# Shaping a nanobody against a bacterial inorganic diphosphatase

How do you cover exposed aromatic side chains when charged residues lie all around them? Burying a greasy ring usually pays, while taking water away from a carboxylate or a lysine is costly unless it gets a new partner. That is the problem at this site, made mostly of loops, on an inorganic diphosphatase from Bacteria candidate phyla. Every structure and binding outcome here is computed rather than measured.

Target sequence: MNYKNIPFGDFEKFNVIIEIPKGSENKYEYDEKLDAVKLQWVFKKGFGFPFDYGFIPQTLAEDNDEVDVFVIAEHSFYPNIVVECKPIGMIDVLDRGEKDNKIIAIPLADPDYSKYESLNDLFFDYKKVFKDFFKELGIQKDKKIEITGFSDKTAAIEYIKESLEKPQ

Starting nanobody: QVQLVESGGGLVQAGGSLRLSCAASGSTSRFDAMGWYRQAPGKQRELVATIILRVYILYADSVKGRFTISRDNAKNTVYLQMNSLKPEDTAVYYCRHIVPGRLGPTDYWGQGTQVTVSS

Here is the predicted structure of the unmutated complex.
Amino acid sequence: MNYKNIPFGDFEKFNVIIEIPKGSENKYEYDEKLDAVKLQWVFKKGFGFPFDYGFIPQTLAEDNDEVDVFVIAEHSFYPNIVVECKPIGMIDVLDRGEKDNKIIAIPLADPDYSKYESLNDLFFDYKKVFKDFFKELGIQKDKKIEITGFSDKTAAIEYIKESLEKPQ
Amino acid sequence: QVQLVESGGGLVQAGGSLRLSCAASGSTSRFDAMGWYRQAPGKQRELVATIILRVYILYADSVKGRFTISRDNAKNTVYLQMNSLKPEDTAVYYCRHIVPGRLGPTDYWGQGTQVTVSS
């Protein structure tokens, strides 16, 4: 898939290219040199991604990678699919002093979640879930990942806007 | 549609053990949280333990190390093993099941089961 031809969309309906299915104990990443999703890491048994994970095309964050997104859904998606999403919030992350925030979004094609507008609409303690995930991810990959907070939908949209202003 | 049936409460001496069960009928979703809350007379209902998304376990500080929550996904049943019980654990224990819904989360609560810990 040539993701460079996939448009961003807009701030209330943006495309997410899925890399890692919900529940995967494998870390997949798109590799530009291969033009393919590549196995980057294998976690210890029992540790997987809590939700589908991917990136927003046409974005560039401070770490020179695309903006990352967790897509909240009951079912998992396959790698390389495009999911139209809206944001509901953001995980505030610093990696070596650079912002590497993660958008929390919902898929627009799922009518069961079309009315969700904020992290407080989630049925679970999202702070516990994401803090535990990133803590263990950092341990297994020997990385210091600093979660500085959780931000609302407005902050998520502003973060995406800032990332669109940095052409590749 | 969803019904929660608790069992396993009763009277026990301090230092003893009880095991609570909560069977959910009418729901098989993996996209849920299931757990236990308790309410002592004159106090607010408080979290005891919950399993989020079948994987993430959260305990109240007051029970950590003494209580263990577990879930049998095939039976859609959550268990609370309560060891080293203290008189302050005396409360009505409620099973809670939270699932997503179109207008936000949907909460289901059991009828409650009394746990009484005598000194």

Numbering runs sequentially along each chain and follows no antibody scheme. Residues belong to the nanobody unless I label them as the target's.

In the starting model, F31 and A33 of CDR1, L53 of CDR2, and I98, P100 and P105 of CDR3 gather around target F123. Each mutant is made from, and compared with, the working design, meaning the best sequence so far.

## 1. F31->E, Y56->K, L103->D

With F31->E, Y56->K and L103->D, the nanobody is predicted to bind much more weakly. F31 originally sits among target F51, A73, E74, Y113 and F123, Y56 lies against target V129 and D132, and L103 grazes target K115. The mutant cannot be placed reliably, so its contacts are unknown. Putting a carboxylate among rings and beside target E74 looks costly, but the other new charges could share the blame.

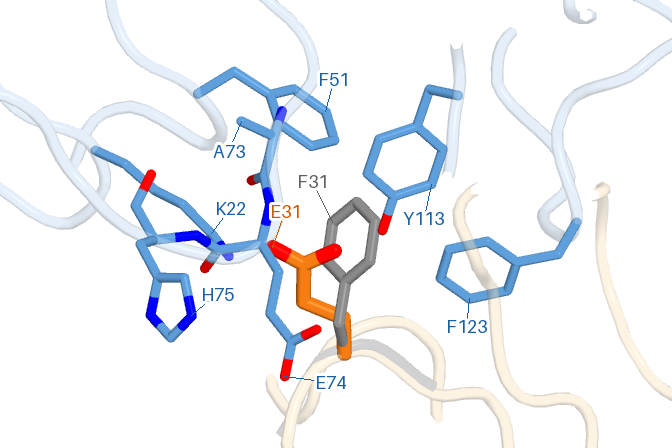
F31->E overlaid on the earlier pose near target F51, E74, Y113 and F123, with the old side chain gray, the new one orange and target residues blue. These views use one predicted model apiece and draw its polar contacts as dashes; some don't hold up in repeat predictions, and the text doesn't count them.

## 2. I52->Y, G101->Y, G104->N

The combination I52->Y, G101->Y and G104->N is computed to be strongly unfavorable. In the working design, I52 of CDR2 rests on target F124, while the G101 backbone hydrogen-bonds to target Y116 and G104 brushes it. No trustworthy pose emerges for the mutant. All three substitutions add bulk, and losing the glycines may also restrict the shapes open to CDR3.

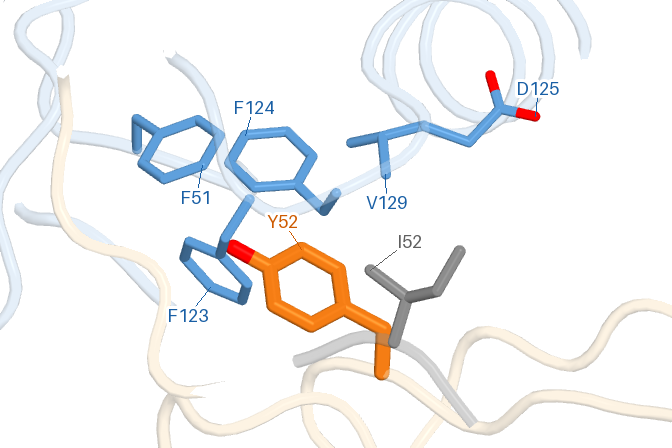
I52->Y overlaid on the earlier pose, with target F51, F123, F124 and V129.

## 3. Y56->W

Y56->W gives weaker predicted binding. This CDR2 tyrosine meets a helix at target V129 and D132, and with tryptophan the binding mode becomes uncertain. Aromatic character alone seems insufficient; the larger indole may fit poorly.

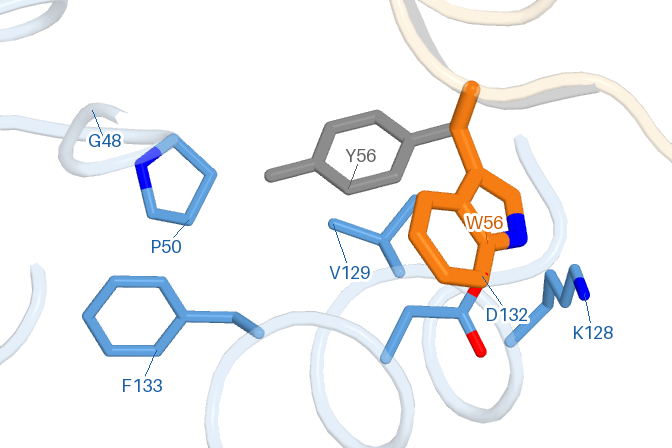
Y56->W superimposed on the earlier pose beside target P50, V129 and D132.

## 4. P105->T

On its own, P105->T is computed to be unfavorable. The proline lies against target F123, but the mutant has no dependable pose from which to read threonine's contacts. Proline's ring may help hold this version of CDR3 in shape.

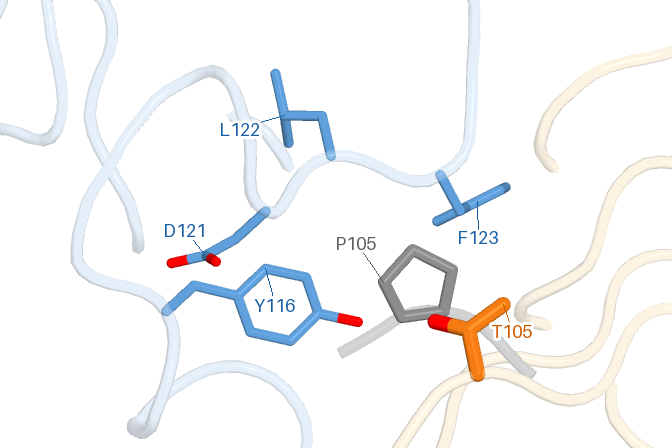
P105->T with target Y116, D121, L122 and F123.

## 5. D32->Y, I98->F, R102->N

Together, D32->Y, I98->F and R102->N weaken predicted binding greatly. Beforehand, D32 skims target F123, I98 presses against it, and R102 lies along target P111 and hydrogen-bonds to its backbone. The new arrangement is unresolved. Crowding around target F123 and the loss of arginine's reach are both plausible causes.

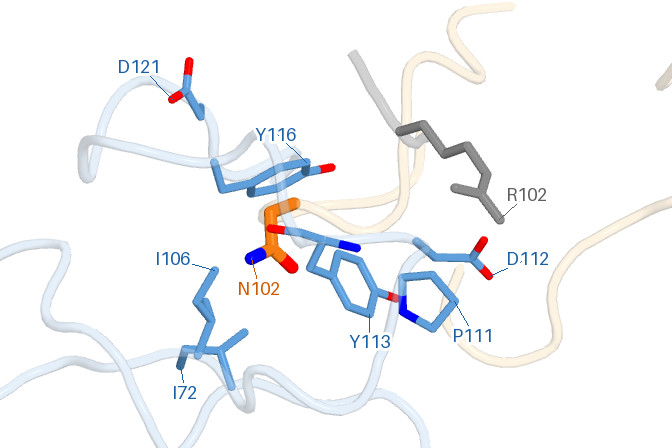
R102->N overlaid on the earlier pose near target P111, D112 and Y113.

## 6. P100->A

The P100->A mutant is predicted to bind much more tightly and becomes the working design. Proline contacts target Y113 and F123, whereas alanine only grazes target D112 and Y113. The whole pose shifts, however. F31 gives up its packing against target F51, A73 and E74, and R30 in CDR1 gains salt bridges to target E74 and D110.

My inference is that removing the rigid proline lets the nanobody settle into a better orientation. A substitution can help even while its own contacts shrink.

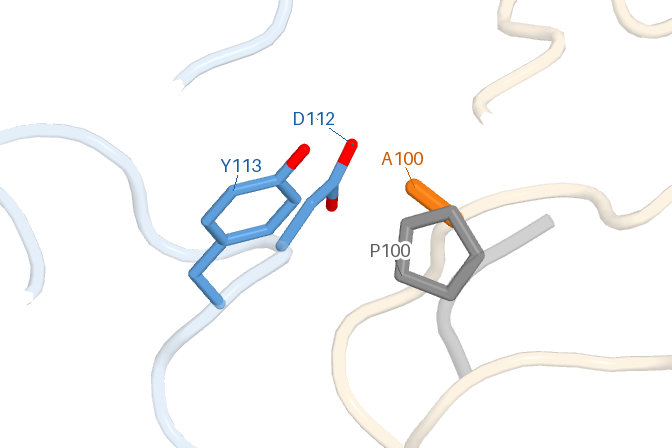
P100->A near target D112 and Y113, with the old binder laid onto the new pose.

## 7. F31->W, D32->S

Pairing F31->W with D32->S is computed to be unfavorable. Position 31 goes from a glancing contact with target E74 to a backbone hydrogen bond. S32 keeps aspartate's hydrogen bond to target Y113 and its contact with target F123, and removes a negative charge near target E74, though packing against target Y113 is lost. These mostly benign changes do not explain the result well.

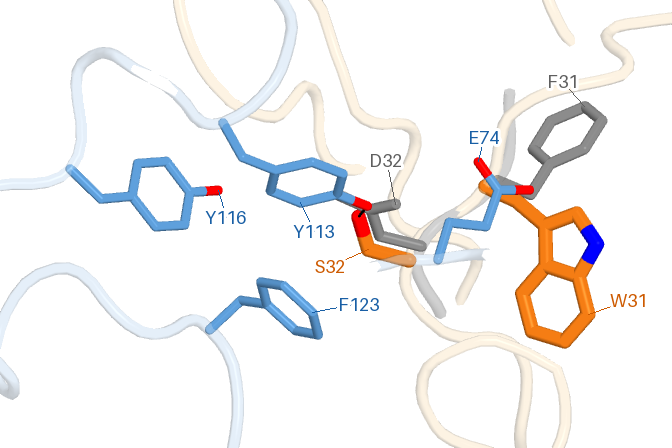
D32->S and F31->W with target E74, Y113, Y116 and F123.

## 8. R30->H, Y56->S

R30->H plus Y56->S yields a nanobody predicted to bind more weakly. R30 forms salt bridges with target E74, D110 and D112, while the shorter, mostly neutral histidine hardly reaches target E74. S56 trades tyrosine's packing against target P50 and V129 for a hydrogen bond to the backbone of target P50. Either loss could account for the decline.

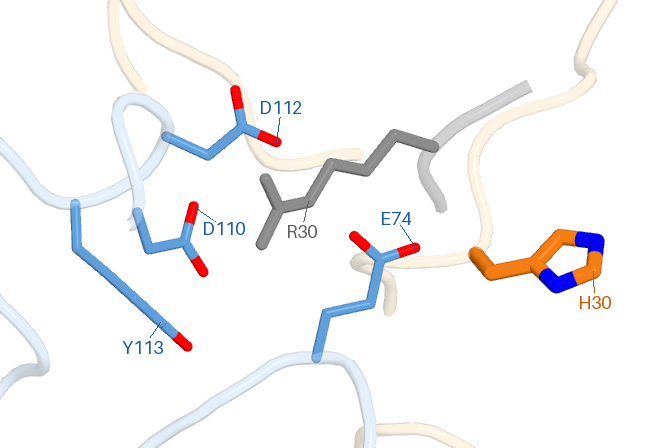
R30->H with target E74, D110, D112 and Y113.

## 9. I98->V, G104->W

For I98->V with G104->W, the computed effect is unfavorable. V98 still meets target F123, and W104 spreads across target K115, Y116 and D121, where glycine made almost no contact. Elsewhere, despite some gains, R30 loses its salt bridge to target D110, D32 loses packing against target Y113, and D61 approaches the like-charged target D132. Accommodating the indole may cost more than its contacts return.

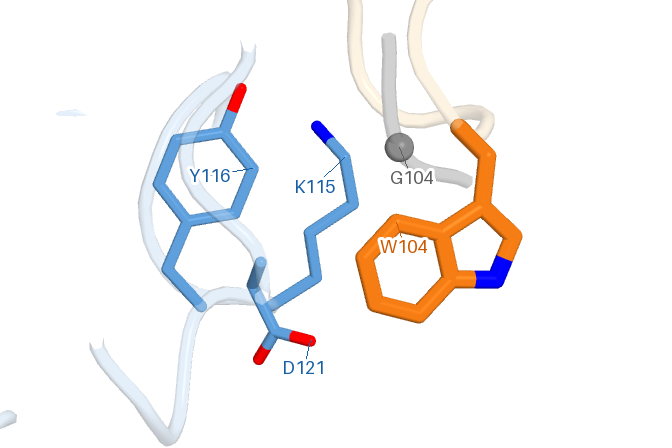
G104->W with target K115, Y116 and D121.

## 10. A33->L, I98->V

Combining A33->L with I98->V is computed to be favorable, and both join P100->A in the working design. Alanine touches only target F123, while leucine reaches target F124 too. V98 stays on target F123, R96 gains a hydrogen bond to that residue's backbone, and L58 meets target V129, although R30 again loses target D110.

Leucine plausibly covers the phenylalanine pair better, perhaps with valine making room, but neither substitution is tested alone.

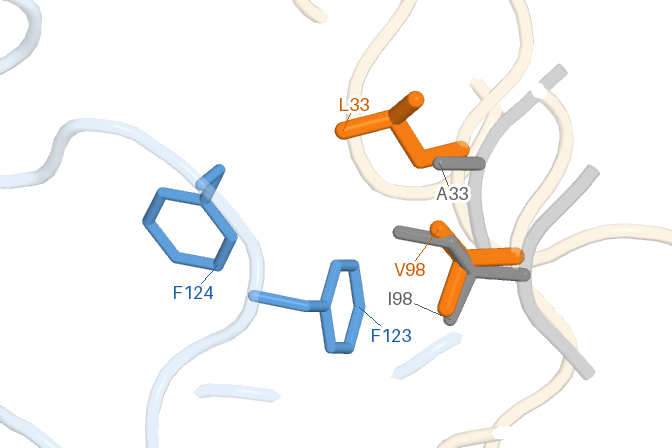
A33->L and I98->V with target F123 and F124.

## 11. I52->F, L103->W

After I52->F and L103->W, predicted binding is far weaker. F52 adds target F51 and V129 to the existing contact with target F124, and W103 lies against target K115, which leucine only brushed. R54 even gains a salt bridge to target E74, while L53 leaves target A73. The contacts do not explain so large a drop; strain from the added bulk is one possibility.

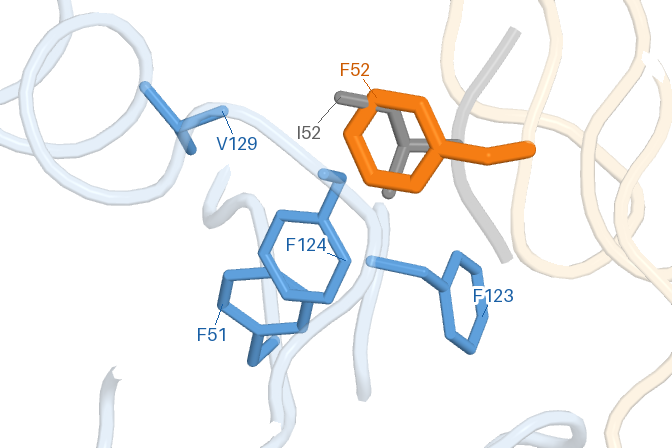
I52->F with target F51, F123, F124 and V129.

## 12. V55->F, Y56->R, R96->K

The mutant carrying V55->F, Y56->R and R96->K is predicted to bind much more weakly. In the working design, V55 leans on target K22, Y56 covers target P50 and V129, and R96 hydrogen-bonds to the backbone of target F123. The mutant's placement is too uncertain to interpret. Arginine seems a poor match for the nonpolar patch under position 56, though all three substitutions alter existing contacts.

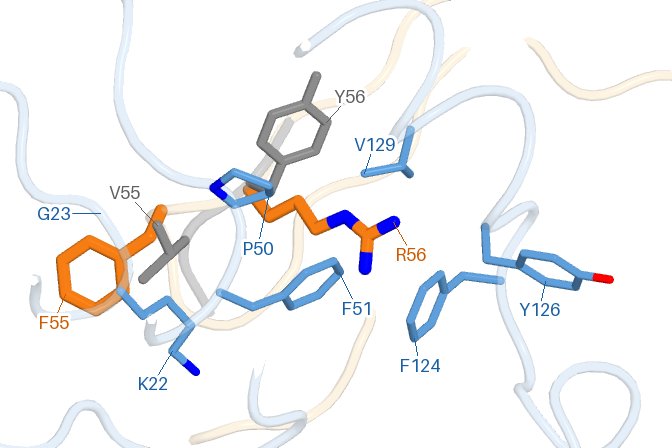
Y56->R and V55->F overlaid on the earlier pose near target K22, P50 and V129.

## 13. I52->W

By itself, I52->W is computed to be highly unfavorable. Isoleucine sits against target F124, and tryptophan leaves no credible pose. Tyrosine and phenylalanine here also came with large losses, alongside other substitutions. This isolated case supports the idea that the space suits a compact aliphatic side chain better than a ring.

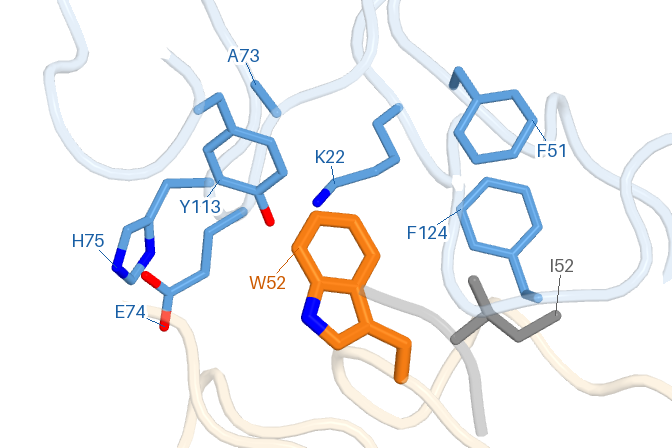
I52->W superimposed on the earlier pose with target F51, A73, E74 and F124.

## 14. L33->G, V98->T, G101->R

Introducing L33->G, V98->T and G101->R sharply weakens predicted binding. G33 loses target F124 and scarcely reaches target F123. T98 keeps its contact with target F123 but brings a hydroxyl to a greasy surface, and R101, like the glycine before it, makes only glancing contact near target D112. R30 regains its salt bridge to target D110, which probably cannot offset uncovering the phenylalanines.

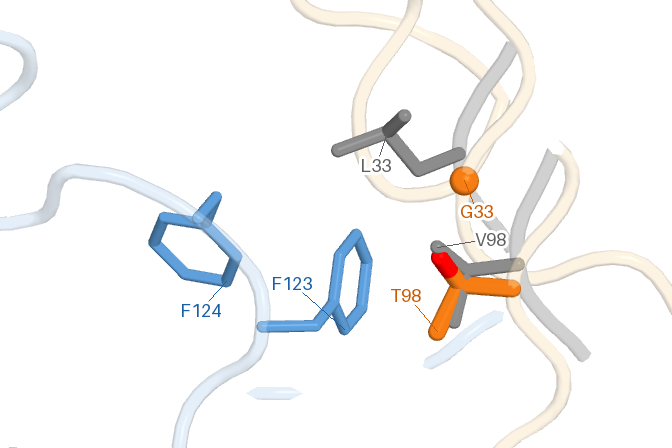
L33->G and V98->T with target F123 and F124.

## 15. Y56->I

The single substitution Y56->I is computed to be unfavorable. Isoleucine retains target P50 and V129 and adds target F51, so no lost contact explains the outcome. Since tryptophan also fares worse, tyrosine's particular shape or hydroxyl may matter more than hydrophobicity.

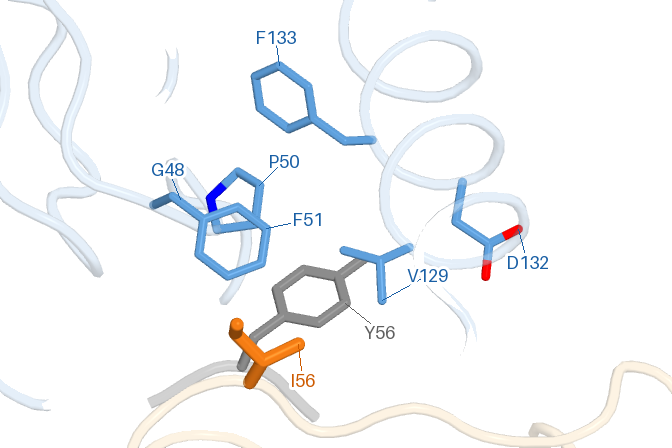
Y56->I with target P50, F51, V129 and D132.

## 16. D32->S, M34->Q, P105->T

With D32->S, M34->Q and P105->T, the nanobody is predicted to bind more tightly, and all three enter the working design. S32 replaces a like-charge approach to target E74 with a hydrogen bond, while keeping target Y113 and F123. T105 hydrogen-bonds to target Y116 and rests on target F123, both of which proline only skims in this pose. Q34 makes no persistent target contact, and framework L47 newly meets target K128.

The polar partnerships look helpful, though the credit cannot be divided. P105->T was unfavorable in the starting design, as was D32->S alongside F31->W, so their value may depend on the surrounding sequence and pose.

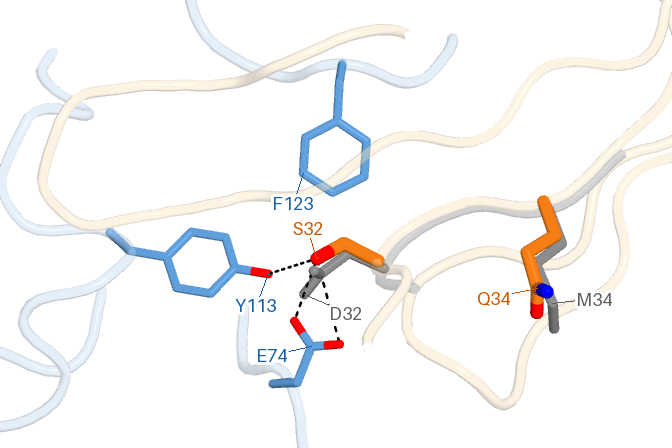
D32->S and M34->Q with target E74, Y113 and F123.

## 17. R96->N, A100->K, R102->F

The set R96->N, A100->K and R102->F is computed to be unfavorable. K100 reaches beyond target Y113 to target Y116, F123 and the backbone of target D112. F102 keeps target P111 and adds target K115 and D112. Meanwhile, N96 loses the hydrogen bond to the backbone of target F123, and T105 loses its bond to target Y116. Those losses may outweigh the new contacts.

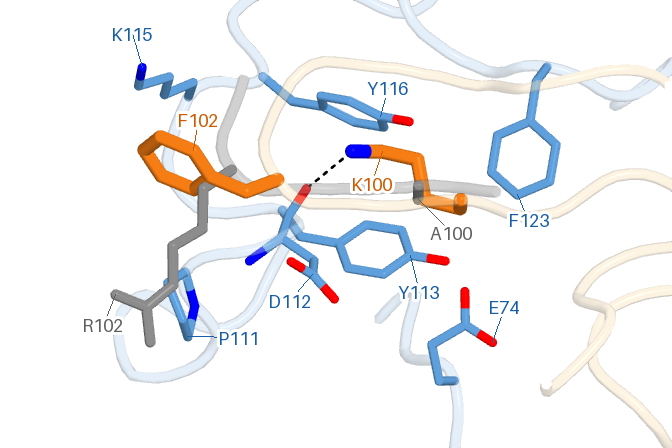
A100->K and R102->F with target P111, D112, Y113, K115 and Y116.

## What this target wants from a binder

The best design overall is mutant 16, predicted to bind much more tightly than the start and with a confidently modelled interface. It carries D32->S, A33->L, M34->Q, I98->V, P100->A and P105->T.

Final nanobody: QVQLVESGGGLVQAGGSLRLSCAASGSTSRFSLQGWYRQAPGKQRELVATIILRVYILYADSVKGRFTISRDNAKNTVYLQMNSLKPEDTAVYYCRHVVAGRLGTTDYWGQGTQVTVSS

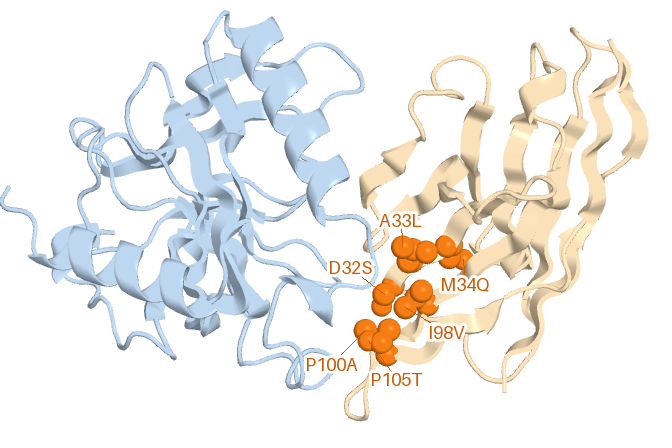
The whole final complex, with the target pale blue, the binder pale orange and the side chains that differ from the start as orange spheres.

The predictions favor covering target F123 and F124 with medium-sized aliphatic side chains: L33, I52, L53 and V98. Beside this core, they prefer tyrosine at 56, over target P50 and V129, and a small alanine at 100, the only gain traced to a single substitution.

At the rim, the favored design uses polar groups with definite partners. S32 hydrogen-bonds to target E74 and Y113, T105 to target Y116, and the long R96 to the backbone of target F123.

The predictions argue against aromatic rings at 52, replacing Y56, and proline at 100. Less directly, they discourage stripping the side chain from 33 or shortening R96. Be wary, too, of adding bulk just to touch more surface, since several mutants that gain contacts this way are predicted to bind more weakly.